# Side-chain recognition between a minibinder and an SRPBCC protein

The target is an SRPBCC domain-containing protein from Alkalicoccobacillus.

Target sequence: MEIPSIVQKTHINCSIDEVYKTLLSAQDWNQWFTDETTIDNHHITLVWTNWGKEKVTIKDGGRIINKIQNKHFSFEWSPGPELTTTVNFDLEEYNLGTDITVTETGYMEDHLHTLVYCAGGWGEALMLLKAYMEHGIKLRTSES

Starting minibinder sequence: MKKEELEKMLEKVEEYKENDDLKGAIELAYELISLYPDNDILKNFVQTYLFAMRFSDDKEITEIFFDKLYNWVKIFIRLEEK

Modelled complex:
């Protein structure tokens, strides 16, 4: 059985330079997606505090795989127990703005719950990023 | 106008979940897609969900679909409030 990658795509009415800079800025991640973020040359760490009804701390991220100025940012991800995936952000200029695609690869047939959950999660993430960059609005809730 | 439609959709998502009405929820997702035609996110999510359901009759995956759809309608409502 061939398990598809997660693919989510949207358009952001901001320049590709601004979108790329936002993805590489730990401070910006905190404005739309995370509570705490670190990014160095080799690793990205994303942290959510008081997450869900149980108010736990969730961490994810990992080793940075590639950075290509204004084109690509990718890193390792751990969406579930004993599951390591790769998250890829790809950018393309379109109509004075930026088309951004998130692709997550590495799911197997015994990860279908996680596949559906994270497909929704990355979709939500792109909507949050778009709202932040276009309107300065932080839409994130800690309970999703 | 869109906000009022979205608020009705939010109530329908809850109703579809209570009645285990997956067909209704999927049709509502396509209504959302038509309201936001430049947004591929929901369309891609539905395709991923339908793929997963071909290989699993798991009710937990269906509950994820309902919960994510509910959250997305809420996000759209907040976007319309600005």
């Amino acid at each position: 059985m061939e398990i598809p990658s997660i693919v989510q795509k949207t358009h952001i009415n901001c320049s590709i330079d601004e979108v790329y800079k936002t993805l590489l800025s730990a401070q910006d991640w905190n404005q739309w997606f995370t509570d705490e973020t670190t990014i160095d040359n080799h690793h990205i760490t994303l942290v959510w505090t008081n997450w869900g009804k149980e108010k736990v701390t969730i961490k994810d991220g990992g080793r940075i795989i590639n950075k290509i100025q204004n084109k690509h940012f990718s890193f390792e991800w751990s969406p579930g127990p004993e599951l390591t995936t790769t998250v890829n952000f790809d950018l393309e200029e379109y109509n004075l703005g930026t088309d951004i695609t998130v692709t997550e690869t590495g799911y197997m047939e015994d990860h279908l719950h996680t596949l559906v959950y994270c497909a929704g999660g990355w979709g939500e993430a792109l909507m949050l990023l778009k709202a932040y960059m276009e309107h300065g609005i932080k839409l994130r809730t800690s309970e999703s | 106008m869109k906000k009022e439609e979205l608020e009705k959709m939010l109530e329908k998502v809850e109703e579809y979940k209570e009645n285990d009405d997956l067909k209704g929820a999927i049709e509502l997702a396509y209504e959302l897609i038509s309201l936001y035609p430049d947004n591929d996110i929901l369309k891609n999510f539905v395709q991923t969900y339908l793929f997963a359901m071909r290989f699993s009759d798991d009710k937990e995956i269906t509950e994820i679909f309902f919960d994510k759809l509910y959250n997305w309608v809420k996000i759209f409502i907040r976007l319309e409030e600005k």

All structures and outcomes described here are computed, so every statement about binding is a prediction rather than a measurement.

Trial 1. The mutation K82Y replaces the binder's C-terminal lysine, which rests against target H135 and I137. It is predicted to destabilize the complex severely, and the starting design remains the parent sequence. The variant cannot be placed reliably on the target, so its contacts are unknown. A rigid aromatic ring may fit this site less easily than a flexible chain.

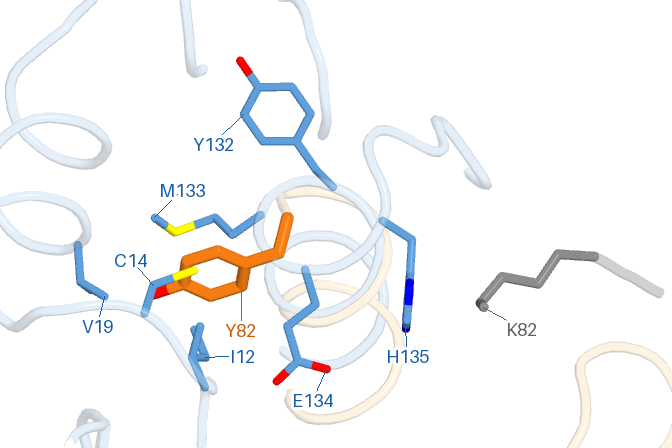
K82Y laid onto the parent's pose near target Y132, M133, E134 and H135, with the old side chain gray, the new one orange and target residues blue. These views use one predicted model apiece and draw its polar contacts as dashes; a bond that most other predictions lack is treated as absent in the text.

Trial 2. In binder helix 3, F45V exchanges a ring lying over target V116, A119 and G120 for a short, branched side chain. The modelled interface deteriorates sharply, and the mutation is dropped. Valine meets target G123 and M127 instead, while the binder loses contacts with target L112, H113 and L115. The small alanine and glycine probably leave a shallow hollow on the target helix, and without a ring to fill it the binder appears to shift.

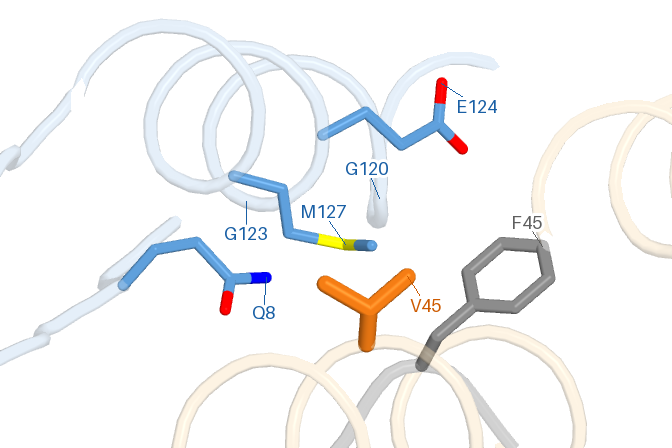
F45V, with the parent laid onto the new pose, beside target Q8, G120, G123, E124 and M127.

Trial 3. Near the end of binder helix 4, L79W puts tryptophan in place of a leucine that touches target L139. The change is predicted to destabilize the complex greatly, so leucine stays. No dependable binding geometry emerges. The indole may be too bulky here, although there are no contacts to confirm this.

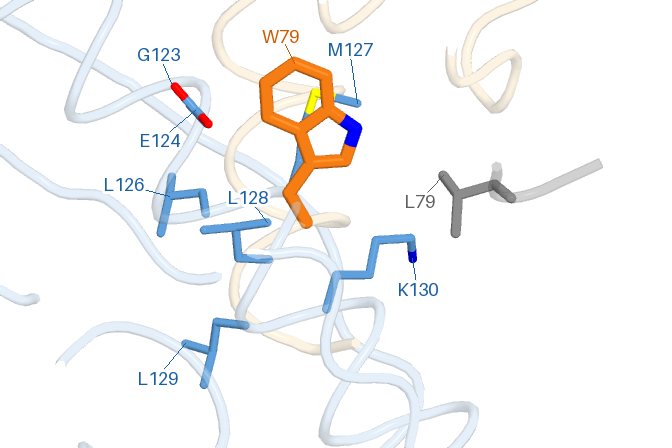
L79W superposed on the parent's pose, with target residues including E124, M127, L128 and K130.

Trial 4. F45T and F55L alter binder helix 3 together. F45 covers target V116, A119 and G120, while F55 touches target M1. The modelled interface deteriorates markedly, and neither mutation is kept. Threonine forms a hydrogen bond to target Q8 but gives up the ring's contacts, whereas leucine retains target M1 and adds L112. The new polar contact probably cannot repay the lost nonpolar packing, though the effects of the mutations are not separated.

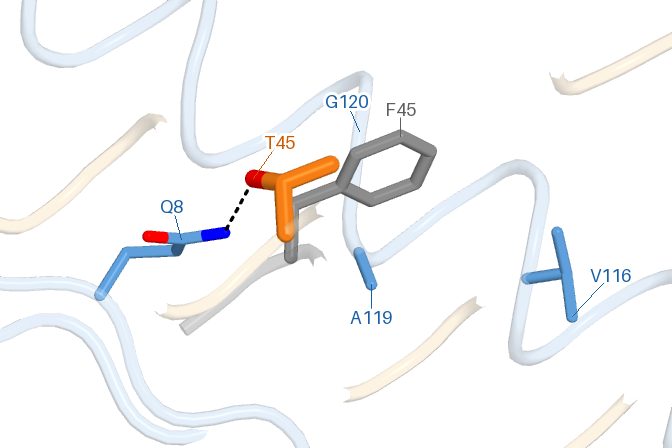
F45T with target Q8, V116, A119 and G120.

Trial 5. F45H changes the same ring over target V116, A119 and G120, and Y49M replaces a tyrosine one turn along that only grazes V116. Together they are predicted to destabilize the complex strongly, leaving the parent sequence unchanged. The binder's placement becomes uncertain. Histidine is flat but smaller and more polar than phenylalanine, which may suit this patch poorly; the loss of the tyrosine could also contribute.

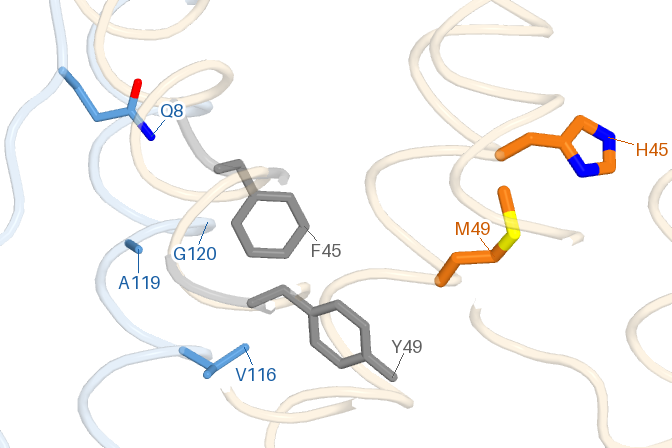
F45H and Y49M laid onto the parent's pose, with target Q8, V116, A119 and G120.

Trial 6. N71L, in binder helix 4, accompanies K82N at the terminus. The original asparagine brushes target S144, and the lysine lies against target H135 and I137. The modelled interface deteriorates severely, and both mutations are discarded. With no reliable pose for the variant, contacts cannot explain the result or assign it to either change.

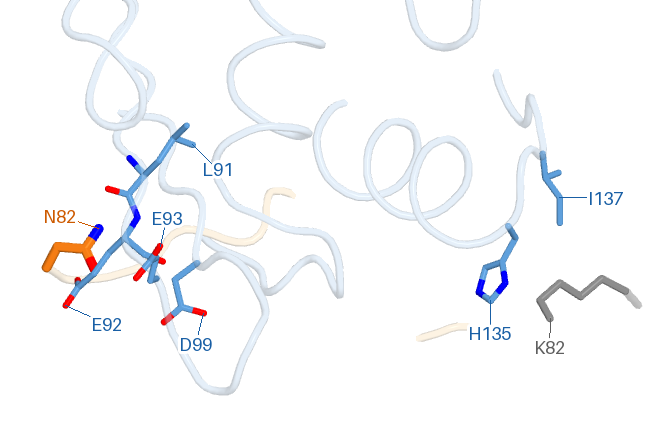
K82N superposed on the parent's pose, with target residues including E92, E93, H135 and I137.

Trial 7. K82Q substitutes a neutral amide for the binder's terminal lysine beside target H135 and I137. This is predicted to stabilize the complex, and the variant becomes the parent sequence. Glutamine touches the same residues, so the contacts offer no clear explanation. One possibility is that the site prefers an uncharged side chain that is still long and flexible, a description that fits neither tyrosine nor asparagine.

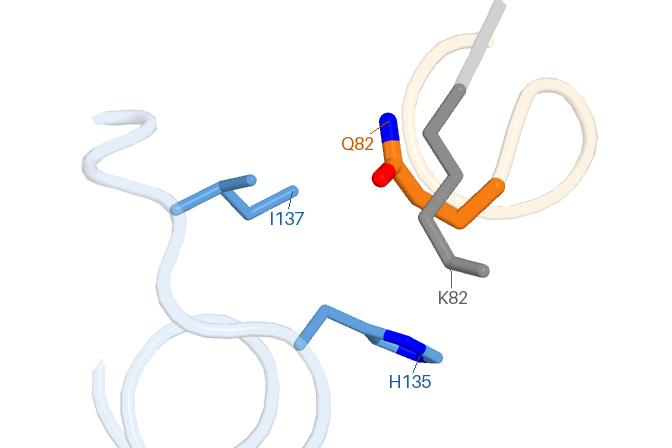
K82Q with target H135 and I137.

Trial 8. I41V and T48Y both lie in binder helix 3. I41 contacts target Q8, G123 and M127, with a backbone hydrogen bond to Q8, and T48 meets target L115, V116 and A119. The modelled interface improves, and both mutations are carried forward. Valine keeps the packing but loses the hydrogen bond. Tyrosine retains target A119, reaches P4, S5 and I6, and hydrogen-bonds to the backbone of S5 and V7. Binder N44 also gains a hydrogen bond to target Q8. Tyrosine's length and hydroxyl plausibly let it bridge the target's helix and strand, although this trial alone cannot apportion the gain.

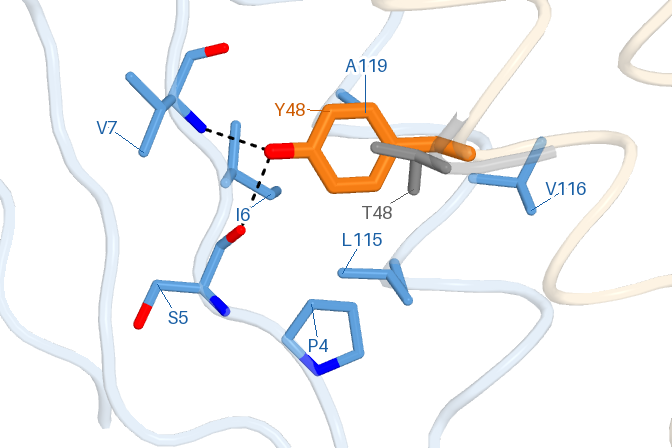
T48Y with target P4, S5, I6, V7, L115, V116 and A119.

Trial 9. A25M changes a position in binder helix 2 with no persistent target contact. With it comes W72D in helix 4, where tryptophan lies against target G120, G123, E124 and M127 and hydrogen-bonds to E124. The pair is predicted to stabilize the complex and enters the parent sequence. Methionine likewise finds no lasting partner, and aspartate touches only target E124, bringing like charges together. Elsewhere, binder I61 regains target L112, and binder R78 bonds to the backbone of target K138. The local chemistry does not explain the gain; removing the bulky indole may let helix 4 settle differently, but neither mutation is tested alone.

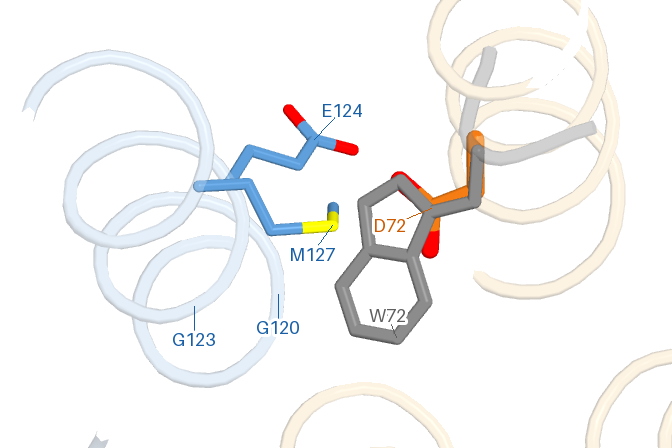
W72D with target G120, G123, E124 and M127.

Trial 10. Y48T restores threonine in binder helix 3, where tyrosine spans target P4, S5, I6, L115 and A119 and bonds to the backbone of S5 and V7. The modelled interface deteriorates, so tyrosine is retained. Threonine reaches only L115, V116 and A119 on the target helix, and the hydrogen bond from binder N44 to target Q8 disappears. This reversal isolates position 48 and supports the inference that tyrosine helps by reaching the strand.

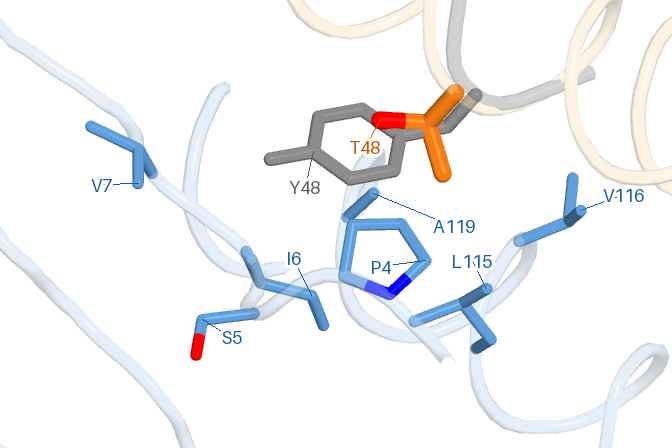
Y48T with target P4, S5, I6, V7, L115, V116 and A119.

Trial 11. N44H replaces the asparagine in binder helix 3 that hydrogen-bonds to target Q8. The mutation is predicted to destabilize the complex and is not adopted. Histidine makes only glancing contact with target V7 and Q8. Although an imidazole can both donate and accept hydrogen bonds, its size and geometry probably keep it from standing in for the compact amide.

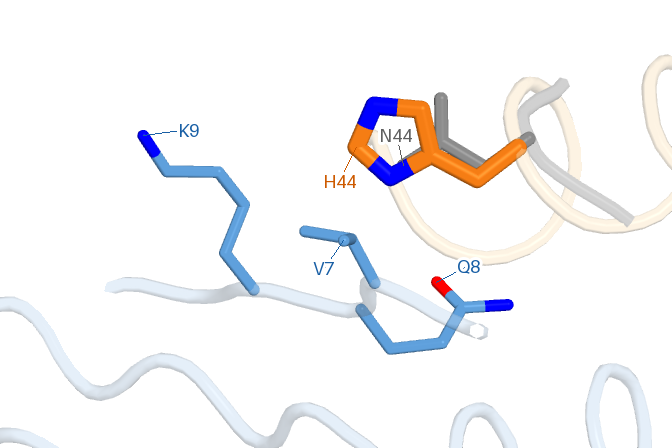
N44H with target V7, Q8 and K9.

Trial 12. I61V and I64T shorten neighbouring isoleucines on binder helix 4. The first touches target L112, H113 and V116, and the second target H113, V116 and Y117. With both changed, the modelled interface deteriorates, and the isoleucines stay. Valine reaches only H113, while threonine keeps V116 and Y117 and hydrogen-bonds to H113. Thinner nonpolar coverage of the target helix is the likely cost, though either mutation could be responsible.

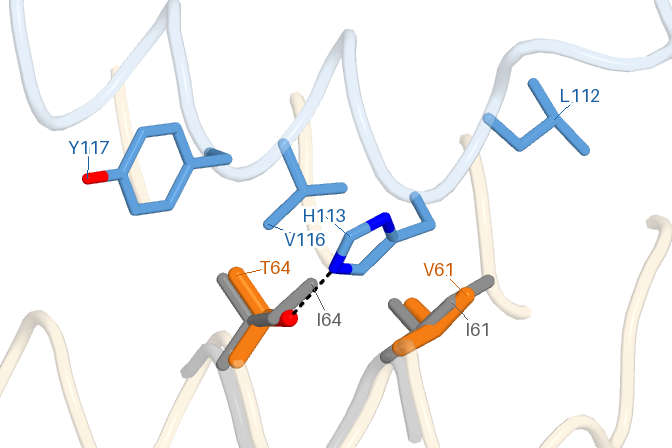
I61V and I64T with target L112, H113, V116 and Y117.

Trial 13. F51E introduces a carboxylate into binder helix 3, in place of a ring that sits against target I3, P4 and L115. It is predicted to destabilize the complex substantially and is rejected. Glutamate scarcely reaches target P4. The disturbance also spreads, as binder N44 loses its bond to target Q8 and binder F45 parts from target V116 and A119. These nonpolar surroundings offer a charge little in return for shedding water, and the ring probably helps to seat the whole helix.

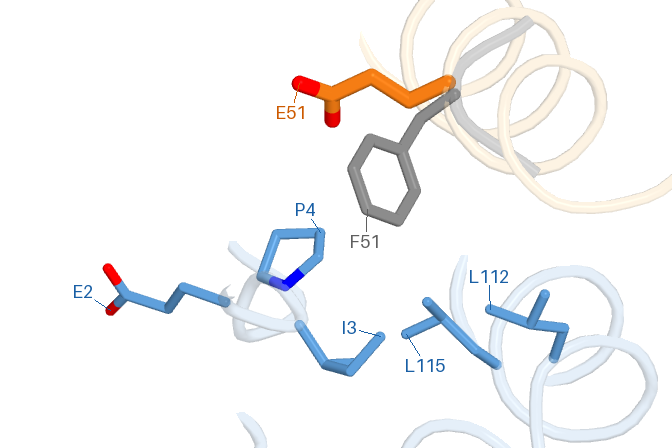
F51E with target E2, I3, P4, L112 and L115.

Trial 14. F55N replaces the ring in binder helix 3 that touches target M1, and E60Q neutralizes a helix 4 glutamate beside target H113. The modelled interface is essentially unchanged, and the parent sequence stands. Both new residues keep their predecessors' partners, although binder I61 loses target V116. Neither the ring at 55 nor the charge at 60 appears essential, unless their effects cancel.

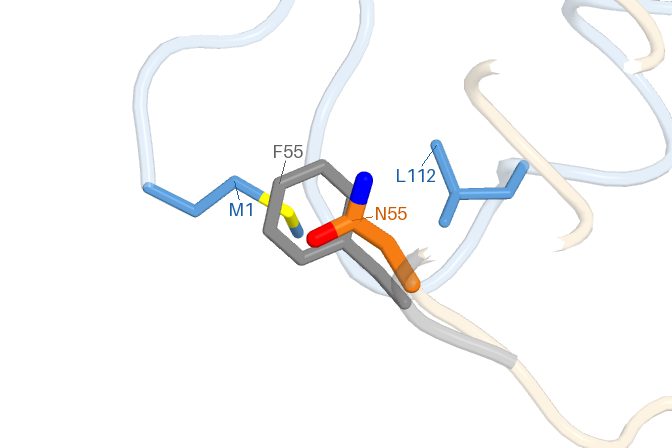
F55N with target M1 and L112.

Trial 15. F45G removes the binder side chain that covers target V116, A119 and G120. The modelled interface deteriorates steeply, and phenylalanine is kept. Glycine has only a marginal contact with target Q8, and binder helix 4 loses interactions with target V116 and E124. Glycine may loosen helix 3, but the similar result with valine points to the missing ring as the common cause.

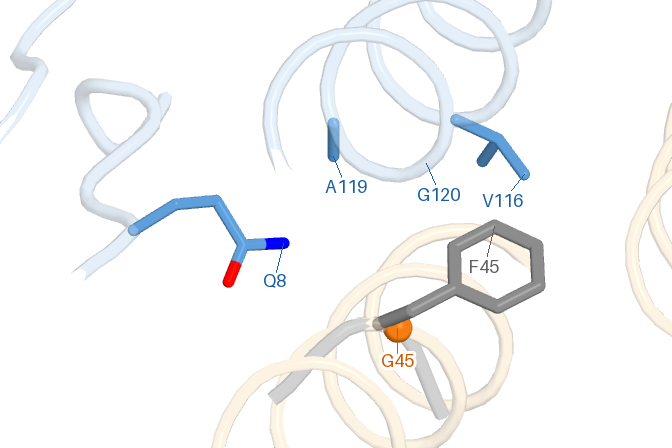
F45G with target Q8, V116, A119 and G120.

Trial 16. Q82M exchanges the binder's terminal glutamine, which now touches target I137, for methionine. The predicted stability of the complex stays about the same, and glutamine remains. Methionine contacts both target H135 and I137. Its near equivalence suggests that length, flexibility and neutrality matter more here than the amide itself.

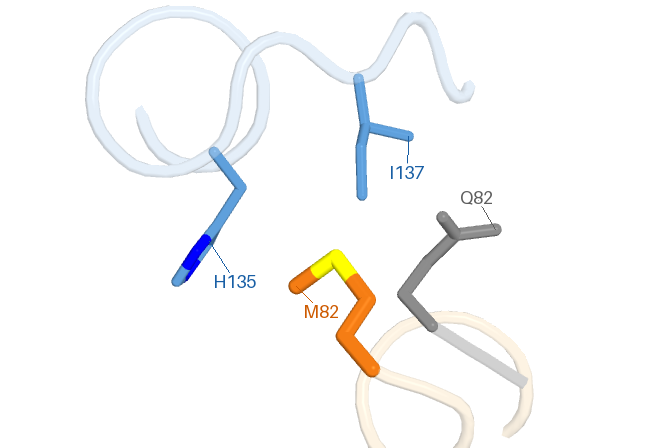
Q82M with target H135 and I137.

Trial 17. M53K places a positive charge in binder helix 3, at a methionine with no sustained target contact. The mutation is predicted to stabilize the complex and joins the parent sequence. Lysine also stays clear of the target, but contacts shift elsewhere. Binder F51, F65 and D72 gain target L112, V116 and M127, respectively, while binder I61 loses target L112 and V116 and binder R78 loses its bond to target K138. The effect is presumably indirect, and this mixed exchange does not establish its cause.

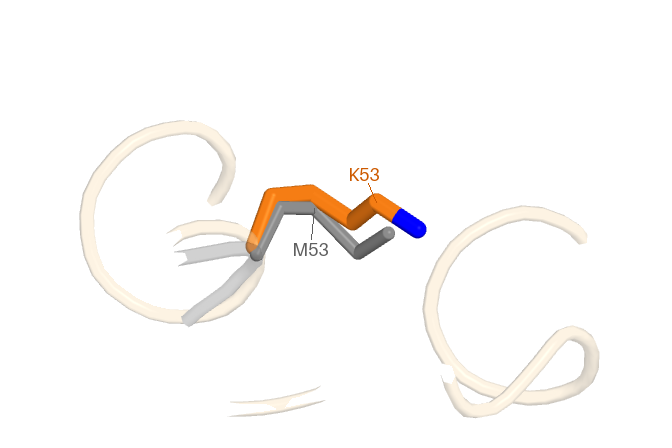
M53K, with no target residue near enough to be drawn.

Trial 18. F45L and F76I replace binder rings with aliphatic side chains. F45 in helix 3 covers target V116, A119 and G120, and F76 in helix 4 touches target M127. The modelled interface deteriorates, and neither mutation is retained. Isoleucine preserves the M127 contact, but leucine only skims V116 and G120. The decline is milder than in the other trials at position 45, so a large aliphatic group may partly substitute for the ring, though the share of F76I is unknown.

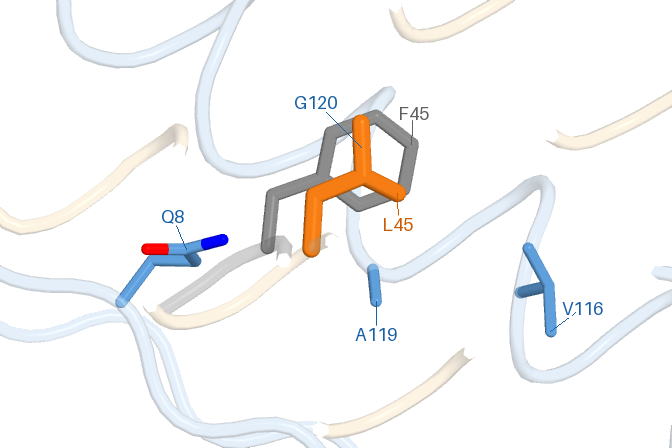
F45L with target Q8, V116, A119 and G120.

The best design is the parent sequence established in trial 17. It carries A25M, I41V, T48Y, M53K, W72D and K82Q, and its interface is confidently modelled and predicted to be far better than that of the starting design.

Final sequence: MKKEELEKMLEKVEEYKENDDLKGMIELAYELISLYPDNDVLKNFVQYYLFAKRFSDDKEITEIFFDKLYNDVKIFIRLEEQ

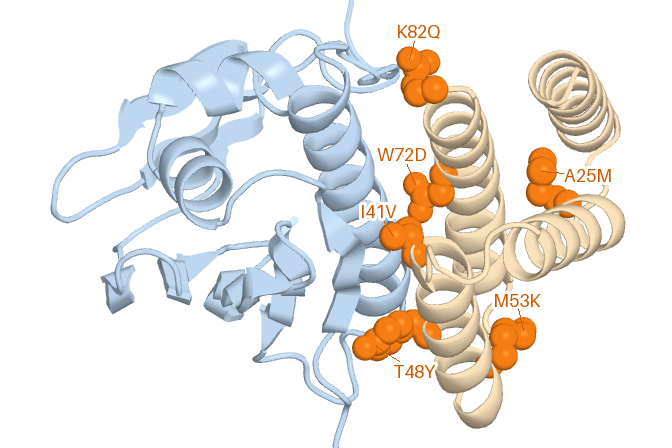
The whole final complex, with the target pale blue, the binder pale orange and the side chains that differ from the start as orange spheres.

Against this target, the predictions favor a row of aromatic side chains on binder helix 3. F45 covers the target helix at V116, A119 and G120, Y48 reaches across to the backbone of target S5 and V7, and F51 lies against the target's nonpolar N-terminal residues together with L112 and L115. Beside them, the small amide of binder N44 supplies a hydrogen bond to target Q8.

On binder helix 4, they favor keeping the isoleucine pair at 61 and 64 near target H113, and leucine over tryptophan at 79, within a nonpolar group around target M127. Binder position 82 does best with a flexible, neutral residue such as glutamine or methionine, while 55 and 60 appear more tolerant. Binder M25, K53 and D72 belong to improved designs but offer no clear contact rule.

The predictions disfavor smaller or more polar replacements for binder F45, a negative charge at 51, threonine at 48, histidine at 44 and bulky rings at 79 or 82. Variants that gain a hydrogen bond while surrendering nonpolar coverage of the target helix around V116 fare worse in trials 4 and 12, whereas the favored Y48 provides hydrogen bonds and broad packing together.